The site on this target, a bacterial AraC family transcriptional regulator, sets a mixed chemical problem. Its middle is greasy and rich in aromatic rings, which reward a binder that buries nonpolar side chains. Around that middle lie acidic and basic residues and exposed backbone, which cost binding if they are covered without a charged or hydrogen-bonding partner. A good binder has to serve both at once.

Target sequence: MSAQQRRHSVDVITQEESMLDAKEIISTRAKPSAVIRMTIAREMMPELFGPALEEIFDQLRTQGVISSGPAYAYHLRMDPEVFDFEAGVTVASPVTPAGRVEAGELPAHSQVARATYTGPYEGLGPAWGEFDGWVKEEGHTPEESLWEVYISGPESSTDPSTWRTDLYRPLKDS
Starting binder, a 73-residue minibinder: MLILLDDDDEKKLELAILMAIIAIMATYNGYYEKYYRNNGDDDDDDEGAEEISAEMQEEMKKLRKRVLEILEE

Co-folded model of the target and the binder:
Amino acid sequence: MSAQQRRHSVDVITQEESMLDAKEIISTRAKPSAVIRMTIAREMMPELFGPALEEIFDQLRTQGVISSGPAYAYHLRMDPEVFDFEAGVTVASPVTPAGRVEAGELPAHSQVARATYTGPYEGLGPAWGEFDGWVKEEGHTPEESLWEVYISGPESSTDPSTWRTDLYRPLKDS
Amino acid sequence: MLILLDDDDEKKLELAILMAIIAIMATYNGYYEKYYRNNGDDDDDDEGAEEISAEMQEEMKKLRKRVLEILEE
Repeated sequence: MSAQQRRHSVDVITQEESMLDAKEIISTRAKPSAVIRMTIAREMMPELFGPALEEIFDQLRTQGVISSGPAYAYHLRMDPEVFDFEAGVTVASPVTPAGRVEAGELPAHSQVARATYTGPYEGLGPAWGEFDGWVKEEGHTPEESLWEVYISGPESSTDPSTWRTDLYRPLKDS
Repeated sequence: MLILLDDDDEKKLELAILMAIIAIMATYNGYYEKYYRNNGDDDDDDEGAEEISAEMQEEMKKLRKRVLEILEE
């Protein structure tokens, strides 16, 4: 039963089964980033994403460019068979393009839903499901893109229940 | 904020990269396998185990093991 939410329970509704904190709708400004744009078959992600991030960080180091935030993945669209996205790191000054790394940006959005998920990575799919449900309940229609920012993880704590990922979903005008 | 300059920072960078890979795989599998594969529906009890394809689950397990090894070094 009751896998989630205590389906018929009504707990009064006010909670607590939510996987998400800090749900709000904001605007974001463009942020200069070092990016690698990739469109790759779904099964190749484990082999290809890491080298892309390593290439980004190697260029930041070589060029003396300072990162200004954690790594992120900006998905231009969600497709069942391919990852179509930019791997990125926000930077304090633009990189010089080299190899696959481009001087790009995390785009500005006039309306974006955002929330924080804290927990092990197996919960990210369900967390996105809850997040999209909340966006719909608030009367908004999401755009096709979305992004995640990897705030803290095993480099900060060995306890997966403390790991944080910020979720962002751009919204269409109502 | 990530900083790339020291030897200890290289270990932290490797962990952050592994984190991002695992997170993206989990998000993609959970979000799209739930909606795409279930175009029809249901699968309650299976969902917890089947939201991520078996092959991606095995890769995630390898990556998680690598994370633990780095933390023990």

On the target, M45, P46, F49, L53 and F57 form a nonpolar helical stripe, and F83, F85 and Y150 add aromatic rings from neighboring strands. R42, E122, D132, E148 and R169 supply the charge. The starting binder lays its first helix along the stripe, with I17, I21, I24 and M25 facing it, while T27, Y28 and Y31 reach polar groups. Its second helix adds contacts at the edge, such as M56 against the target's R42. Every structure and every verdict on binding here is computed by prediction; none has been measured. The starting binder serves as the first current lead, and each design below is compared with the lead of its moment.

The first design makes one change, Y28I, and is a predicted loss, so the current lead stands. In the lead, the binder's Y28, on helix 1, lies against the target's R42, M78, D79, P80 and F83, and its side chain hydrogen-bonds to the backbone of D79 through V82. With I28 the prediction no longer settles on a placement for the binder. A likely reason is that isoleucine is greasy but has neither the ring nor the hydroxyl.

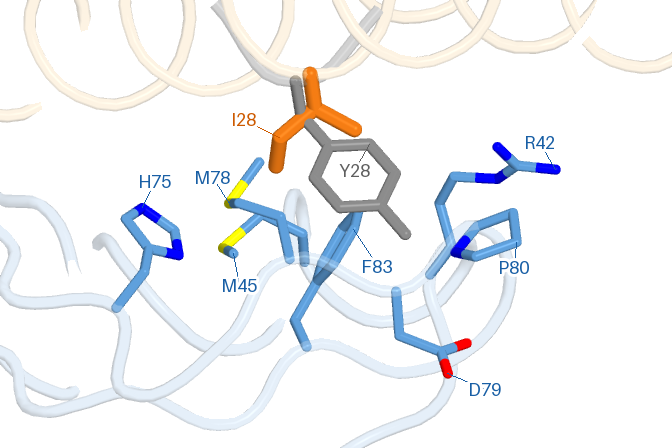
Close-up of Y28I, with the old side chain in gray, the new one in orange and target residues including R42, M78, D79, P80 and F83 in blue. In every panel, a dashed line is a polar contact in that particular model; the text counts only contacts that most of the models share.

The next design combines T27V, on helix 1, with E51D, on helix 2. It is expected to be a much weaker binder, and the current lead is kept. The binder's T27 touches the target's W128 and E148 and hydrogen-bonds to E148, whereas E51 has no lasting contact with the target. The changed binder is not placed with confidence. Valine is close to threonine in size but cannot make that hydrogen bond, which may explain part of the loss; the pairing leaves the share of E51D open.

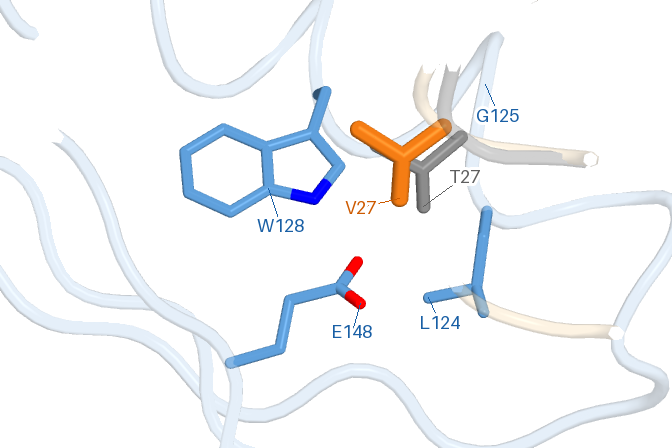
Close-up of T27V, with the target's L124, G125, W128 and E148.

M1S, in the loop at the start of the chain, is a predicted gain and becomes the current lead. The binder's M1 only grazes the target's S67 and G69, and S1 has no lasting contact at all. The differences appear farther along, on helix 1: Y32 now meets D79 and hydrogen-bonds to its backbone, Y36 hydrogen-bonds to the backbone of P80, and Y28 gives up its contact with P80. Nothing at position 1 itself accounts for the gain.

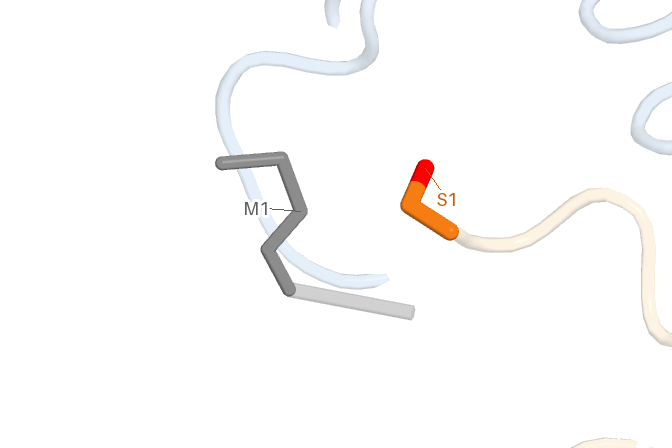
Close-up of M1S, with the old binder laid onto the new pose and no target residue close enough to be drawn.

I52E and E59Y, both on helix 2, come together in a design with a predicted loss; the current lead remains. The binder's I52 rests on the target's R42, and E52 loses that contact even though its charge is opposite to arginine's. Y59 stays against P46, as E59 did, and adds a hydrogen bond to its backbone. Elsewhere M25 reaches F83, while Y36 loses its hydrogen bond to the backbone of P80. The loss of nonpolar cover at position 52 may matter, but the pair cannot be separated.

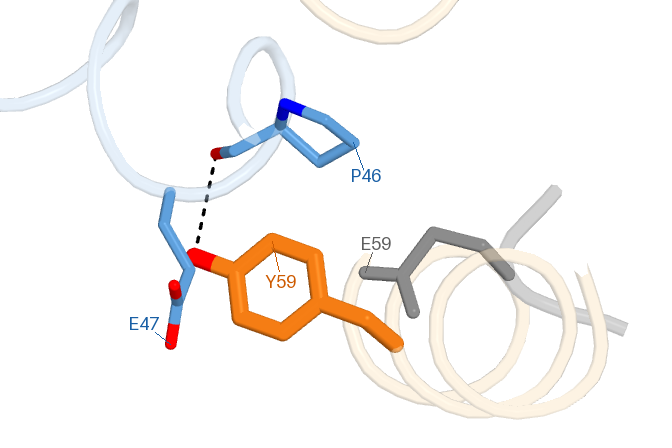
Close-up of E59Y, with the target's P46 and E47.

Y35V on helix 1 and M56Q on helix 2 are made together, and the result is expected to be a weaker binder than the current lead, which stays in place. Both positions lose their contacts: Y35 had been against the target's P80, and M56 against R42. Y28 gains a hydrogen bond to the backbone of P80 and Y32 gains contact with R42, but Y32 gives up its hydrogen bonds to the backbone of M78 and D79. Valine is smaller than tyrosine and has no ring, which plausibly explains why P80 is left uncovered.

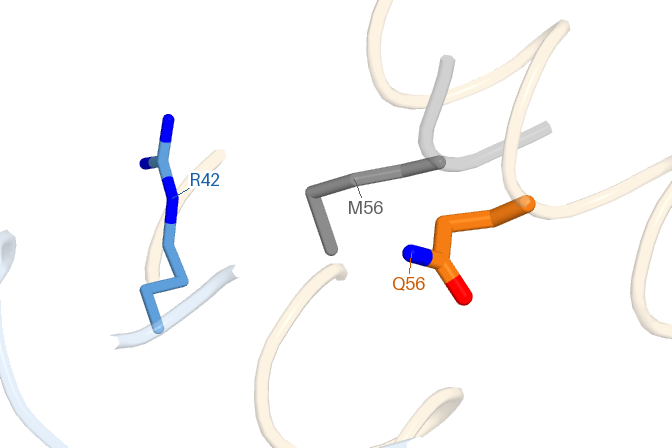
Close-up of M56Q, with the target's R42.

Two changes on helix 1, Y28N and Y35E, give a large predicted loss, and the current lead carries on. In this lead the binder's Y28 hydrogen-bonds to the target's H75 and lies against H75, M78 and F83, while Y35 covers P80. Neither new residue can be assigned dependable contacts, because the placement of the binder is uncertain. Asparagine keeps some polarity but loses the aromatic ring, a poor exchange beside F83, though Y35E may share the blame.

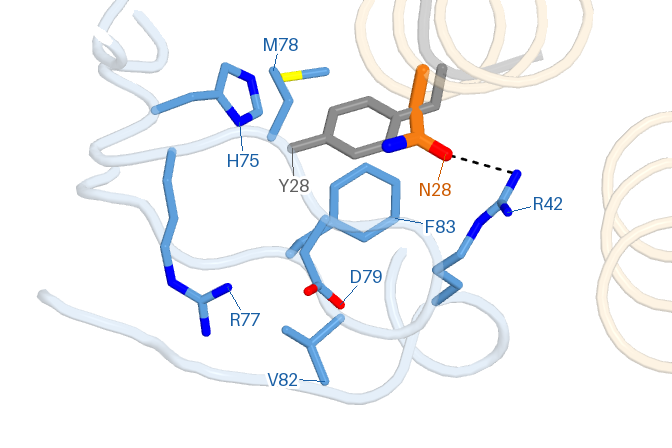
Close-up of Y28N, with target residues including H75, M78, D79 and F83.

L2F, in the opening loop, is paired with Y28I on helix 1. This design is also a large predicted loss, and the lead does not change. The binder's L2 has no steady contact with the target to begin with, while Y28 has the hydrogen bond to H75 and the contacts with H75, M78 and F83 described above. Again no trustworthy placement emerges. The result agrees with the earlier test of Y28I alone, and the lack of both ring and hydroxyl remains a reasonable explanation; what L2F adds is unknown.

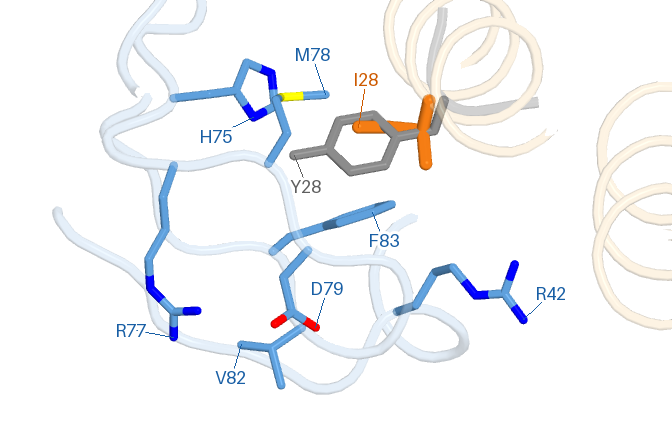
Close-up of Y28I in the design that also carries L2F, with target residues including H75, M78 and F83.

The following design carries A20G, on helix 1, and G48K, near the start of helix 2. It is a predicted gain and is the new current lead. The binder's A20 touches the target's F49 and Y150; G20 keeps only a light touch on M45 and F49. K48, where glycine had no contact, forms a salt bridge with E81. I24 also gains H75 and F85, and M25 trades P46 for F83, while K12 and A26 lose contacts with E155 and Y121. The new pairing of opposite charges is a plausible contributor, but the two changes are not tested apart.

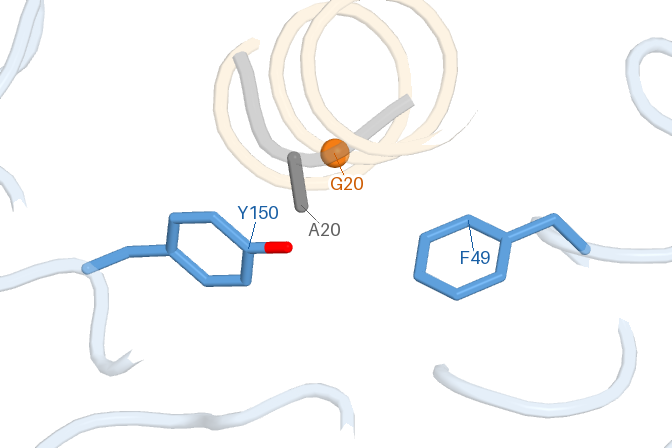
Close-up of A20G, with the target's F49 and Y150.

M19E, on helix 1, leaves predicted binding about level, so the current lead is not replaced. The binder's M19 sits against the target's Y121, P154 and W163, and E19 touches the same three residues. The unchanged contacts fit the unchanged outcome: the prediction accepts either a greasy or an acidic side chain here.

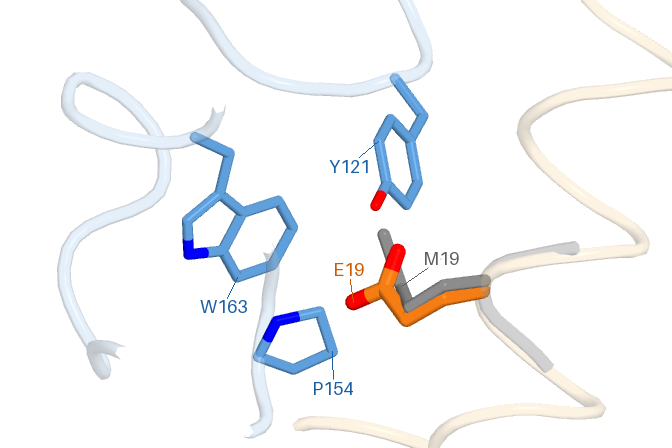
Close-up of M19E, with the target's Y121, P154 and W163.

I21L and Y32F, both on helix 1, together make a design that is expected to bind less strongly, and the current lead holds. The binder's L21 keeps the same neighbors as I21, namely the target's M45, P46 and F49. F32 keeps P80 and adds M78 and D79. The damage shows at I24, which loses M45, H75 and F85. Leucine and isoleucine branch differently, so a small shift in fit might disturb this neighbor, but the contacts do not prove it.

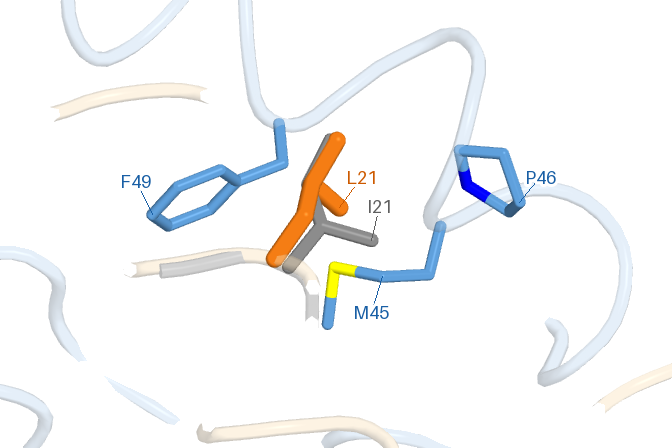
Close-up of I21L, with the target's M45, P46 and F49.

Y32F returns, now with A26S, also on helix 1. Prediction sees no real difference from the current lead, which is retained. The binder's A26 rests against the target's E122; S26 does the same and adds hydrogen bonds to the backbone of Y121, E122, L124 and G125. F32 stays on P80, just as Y32 does. Serine's polarity suits exposed backbone, yet the extra bonds bring no predicted benefit. The even result also hints that Y32F is not the main fault in the previous design, unless A26S is compensating for it.

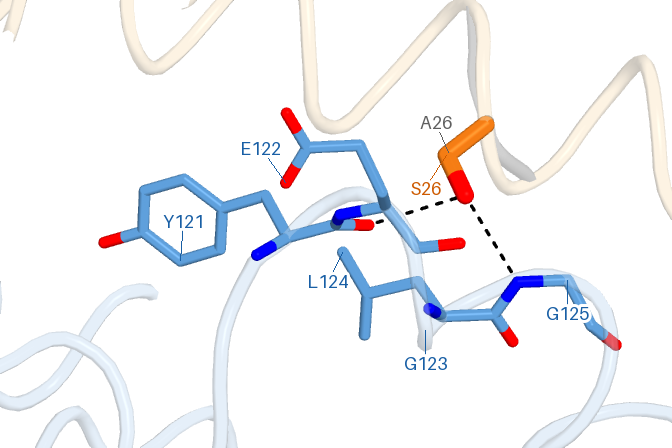
Close-up of A26S, with target residues including Y121, E122, L124 and G125.

K34H, toward the end of helix 1, and E59Q, on helix 2, are combined in a design with a large predicted loss; the current lead stays. The binder's K34 forms a salt bridge with the target's D132, and H34 has no steady contact. E59 lies against P46, and Q59 makes only faint contact with E43 and P46. Histidine is shorter than lysine and much less reliably charged, so the lost charge pair is a reasonable suspect, with E59Q as a possible accomplice.

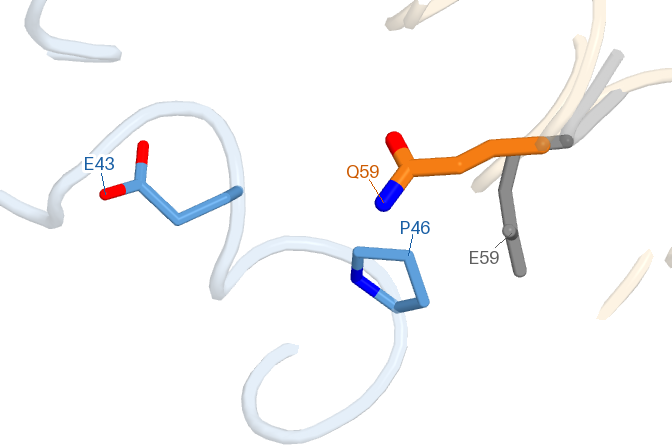
Close-up of E59Q, with the target's E43 and P46.

L71K, near the end of helix 2, is made alone and brings a large predicted loss. The current lead is unaffected. The binder's L71 lies against the target's P154 and T158, and with K71 the model finds no placement it can trust. Lysine puts a positive charge where a greasy side chain had met proline, which is a likely source of trouble.

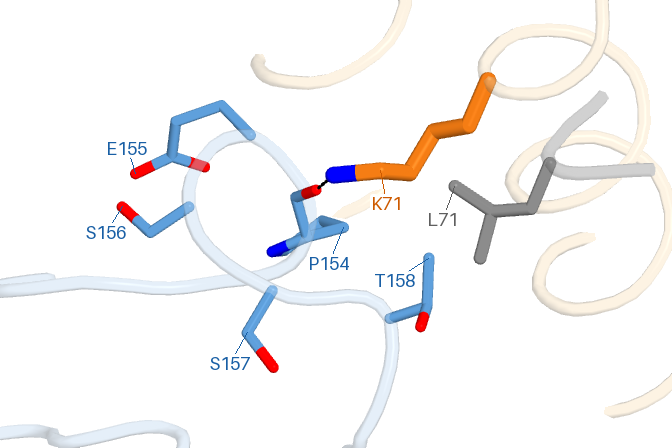
Close-up of L71K, with target residues including P154, E155 and T158.

L4D, in the opening loop, joins M19E on helix 1, and this design is a predicted gain that takes over as the current lead. The binder's L4 had no steady contact, while D4 forms a salt bridge with the target's R61. E19 again meets Y121, P154 and W163, as M19 did. Two greasy contacts disappear, L13 with F57 and L71 with P154. Since M19E alone made no difference to this same lead, the gain points to L4D, or to the two acting together, and the new charge pair offers a plausible reason.

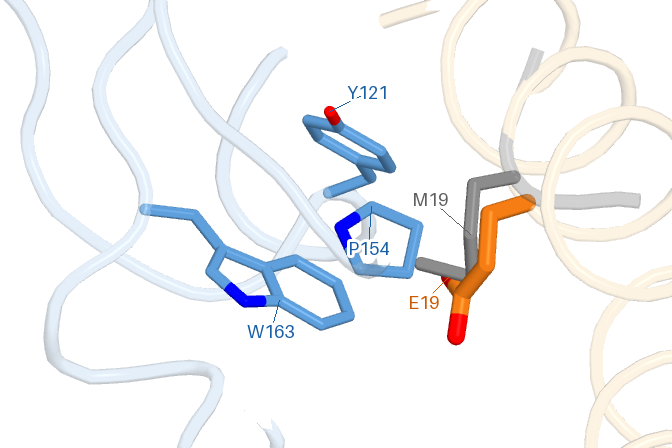
Close-up of M19E in the design that also carries L4D, with the target's Y121, P154 and W163.

M56F, a single change on helix 2, is a predicted loss, and the current lead keeps its place. The binder's M56 lies against the target's R42 and F83, and F56 touches both as well. Y32 even gains a hydrogen bond to the backbone of D79. The contacts therefore do not explain the drop; one possibility is that a rigid ring fits this spot less well than methionine's flexible chain.

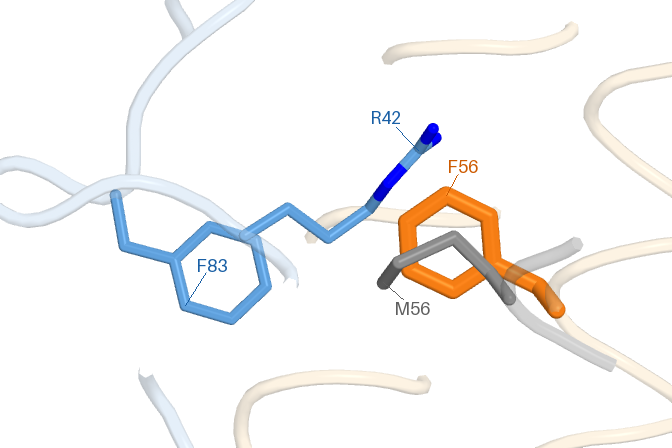
Close-up of M56F, with the target's R42 and F83.

I3Y, in the opening loop, and Y28G, on helix 1, together make a design expected to be far weaker than the current lead, which is kept. The binder's I3 has no steady contact. Y28 hydrogen-bonds to the target's H75 and to the backbone of D84, and lies against H75, M78 and F83. The model cannot place the changed binder with any assurance. Glycine has no side chain to supply any of this, a likely cause, although I3Y is not excluded.

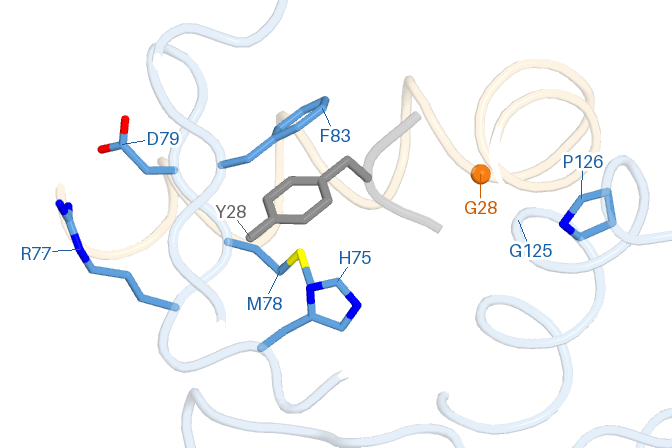
Close-up of Y28G, with the variant laid onto the earlier design's pose and target residues including H75, M78, D79 and F83.

I22V and Y28F, both on helix 1, give another large predicted loss, leaving the current lead as it was. The binder's I22 touches the target's Y121 and E122, and Y28 has the same bonds and contacts as before. No reliable placement comes out of the prediction. Phenylalanine keeps the ring but lacks the hydroxyl, so lost hydrogen bonding to H75 and the D84 backbone may be responsible. The slightly smaller V22 could also contribute.

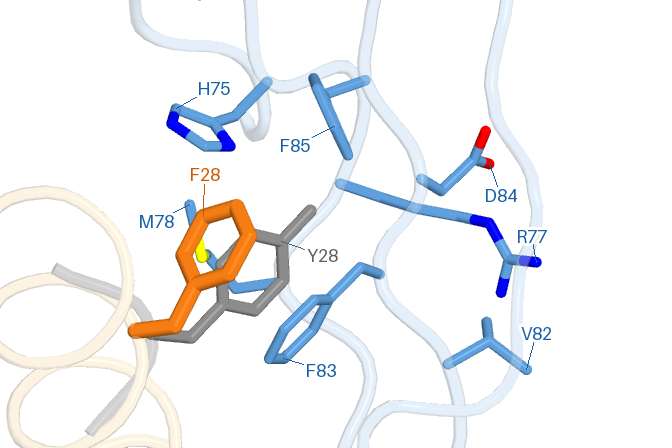
Close-up of Y28F, with the variant laid onto the earlier design's pose and target residues including H75, M78, F83 and D84.

A16F on helix 1 and E50K on helix 2 form a design that is a predicted gain and becomes the current lead. The binder's A16 merely brushes the target's P154, whereas F16 lies against L53 and F57. Position 50 has no steady contact before or after. L13 regains F57, and M25 gains M45 and P46. A large aromatic side chain suits this greasy patch, so the contacts favor A16F as the source, but E50K has not been tested separately.

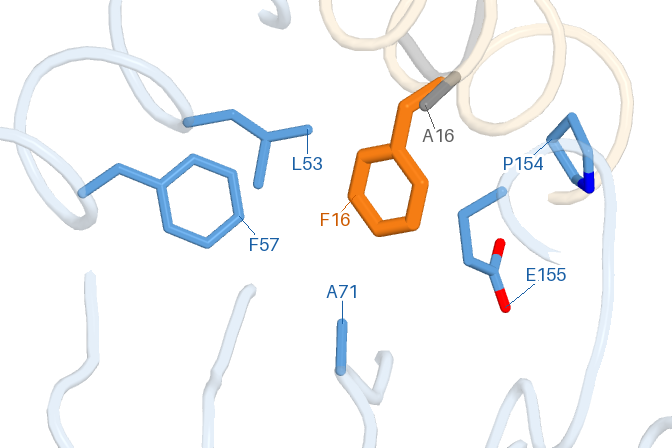
Close-up of A16F, with target residues including L53, F57 and P154.

That design is the best of the series, with a large predicted gain over the starting binder. It carries M1S, L4D, A16F, M19E, A20G, G48K and E50K.

Best design: SLIDLDDDDEKKLELFILEGIIAIMATYNGYYEKYYRNNGDDDDDDEKAKEISAEMQEEMKKLRKRVLEILEE

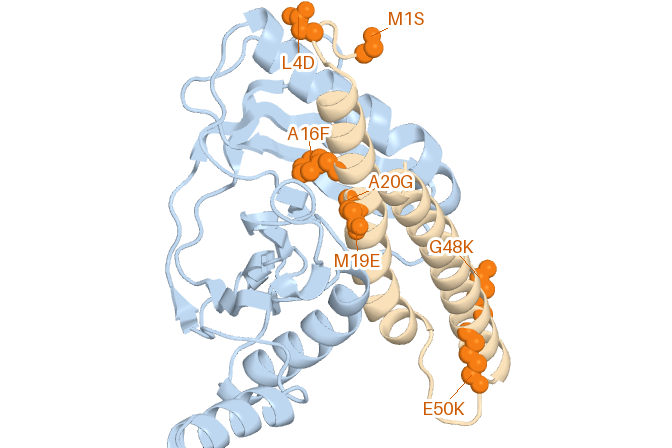
The whole complex, with the target in pale blue, the binder in pale orange and the side chains that differ from the start as orange spheres.

What the predictions favor is a greasy first helix that ends in well-placed polar groups. The binder's I17, I21, I24 and M25 cover the target's helical stripe and nearby aromatic rings, and position 16 appears to welcome a large aromatic residue against L53 and F57.

Position 28 is the clearest demand. It wants tyrosine, with both ring and hydroxyl, beside H75, M78 and F83. Isoleucine alone is a predicted loss, and asparagine, glycine and phenylalanine all appear in pairs with large predicted losses. T27, bonded to E148, also looks worth keeping, though its only test included a second change. Y31 reaches D132 and R169 but is never varied.

At the edges, charge should meet its opposite. K48 with E81 and D4 with R61 both arrive in designs with predicted gains, though neither pair remains among the contacts of the best design. K34 with D132 may matter too, on the evidence of one paired loss. Position 19 accepts methionine or glutamate.

On helix 2, methionine is the best residue tried at position 56, and E59 is best left alone, since both replacements occur in losing pairs. The changes to avoid are a lysine at position 71, the loss of tyrosine at 28 and, more tentatively, a nonaromatic residue at 35, where P80 needs cover. Extra contacts alone are a weak guide: S26 adds hydrogen bonds without a predicted gain, and F56 keeps its neighbors yet is predicted to bind less well.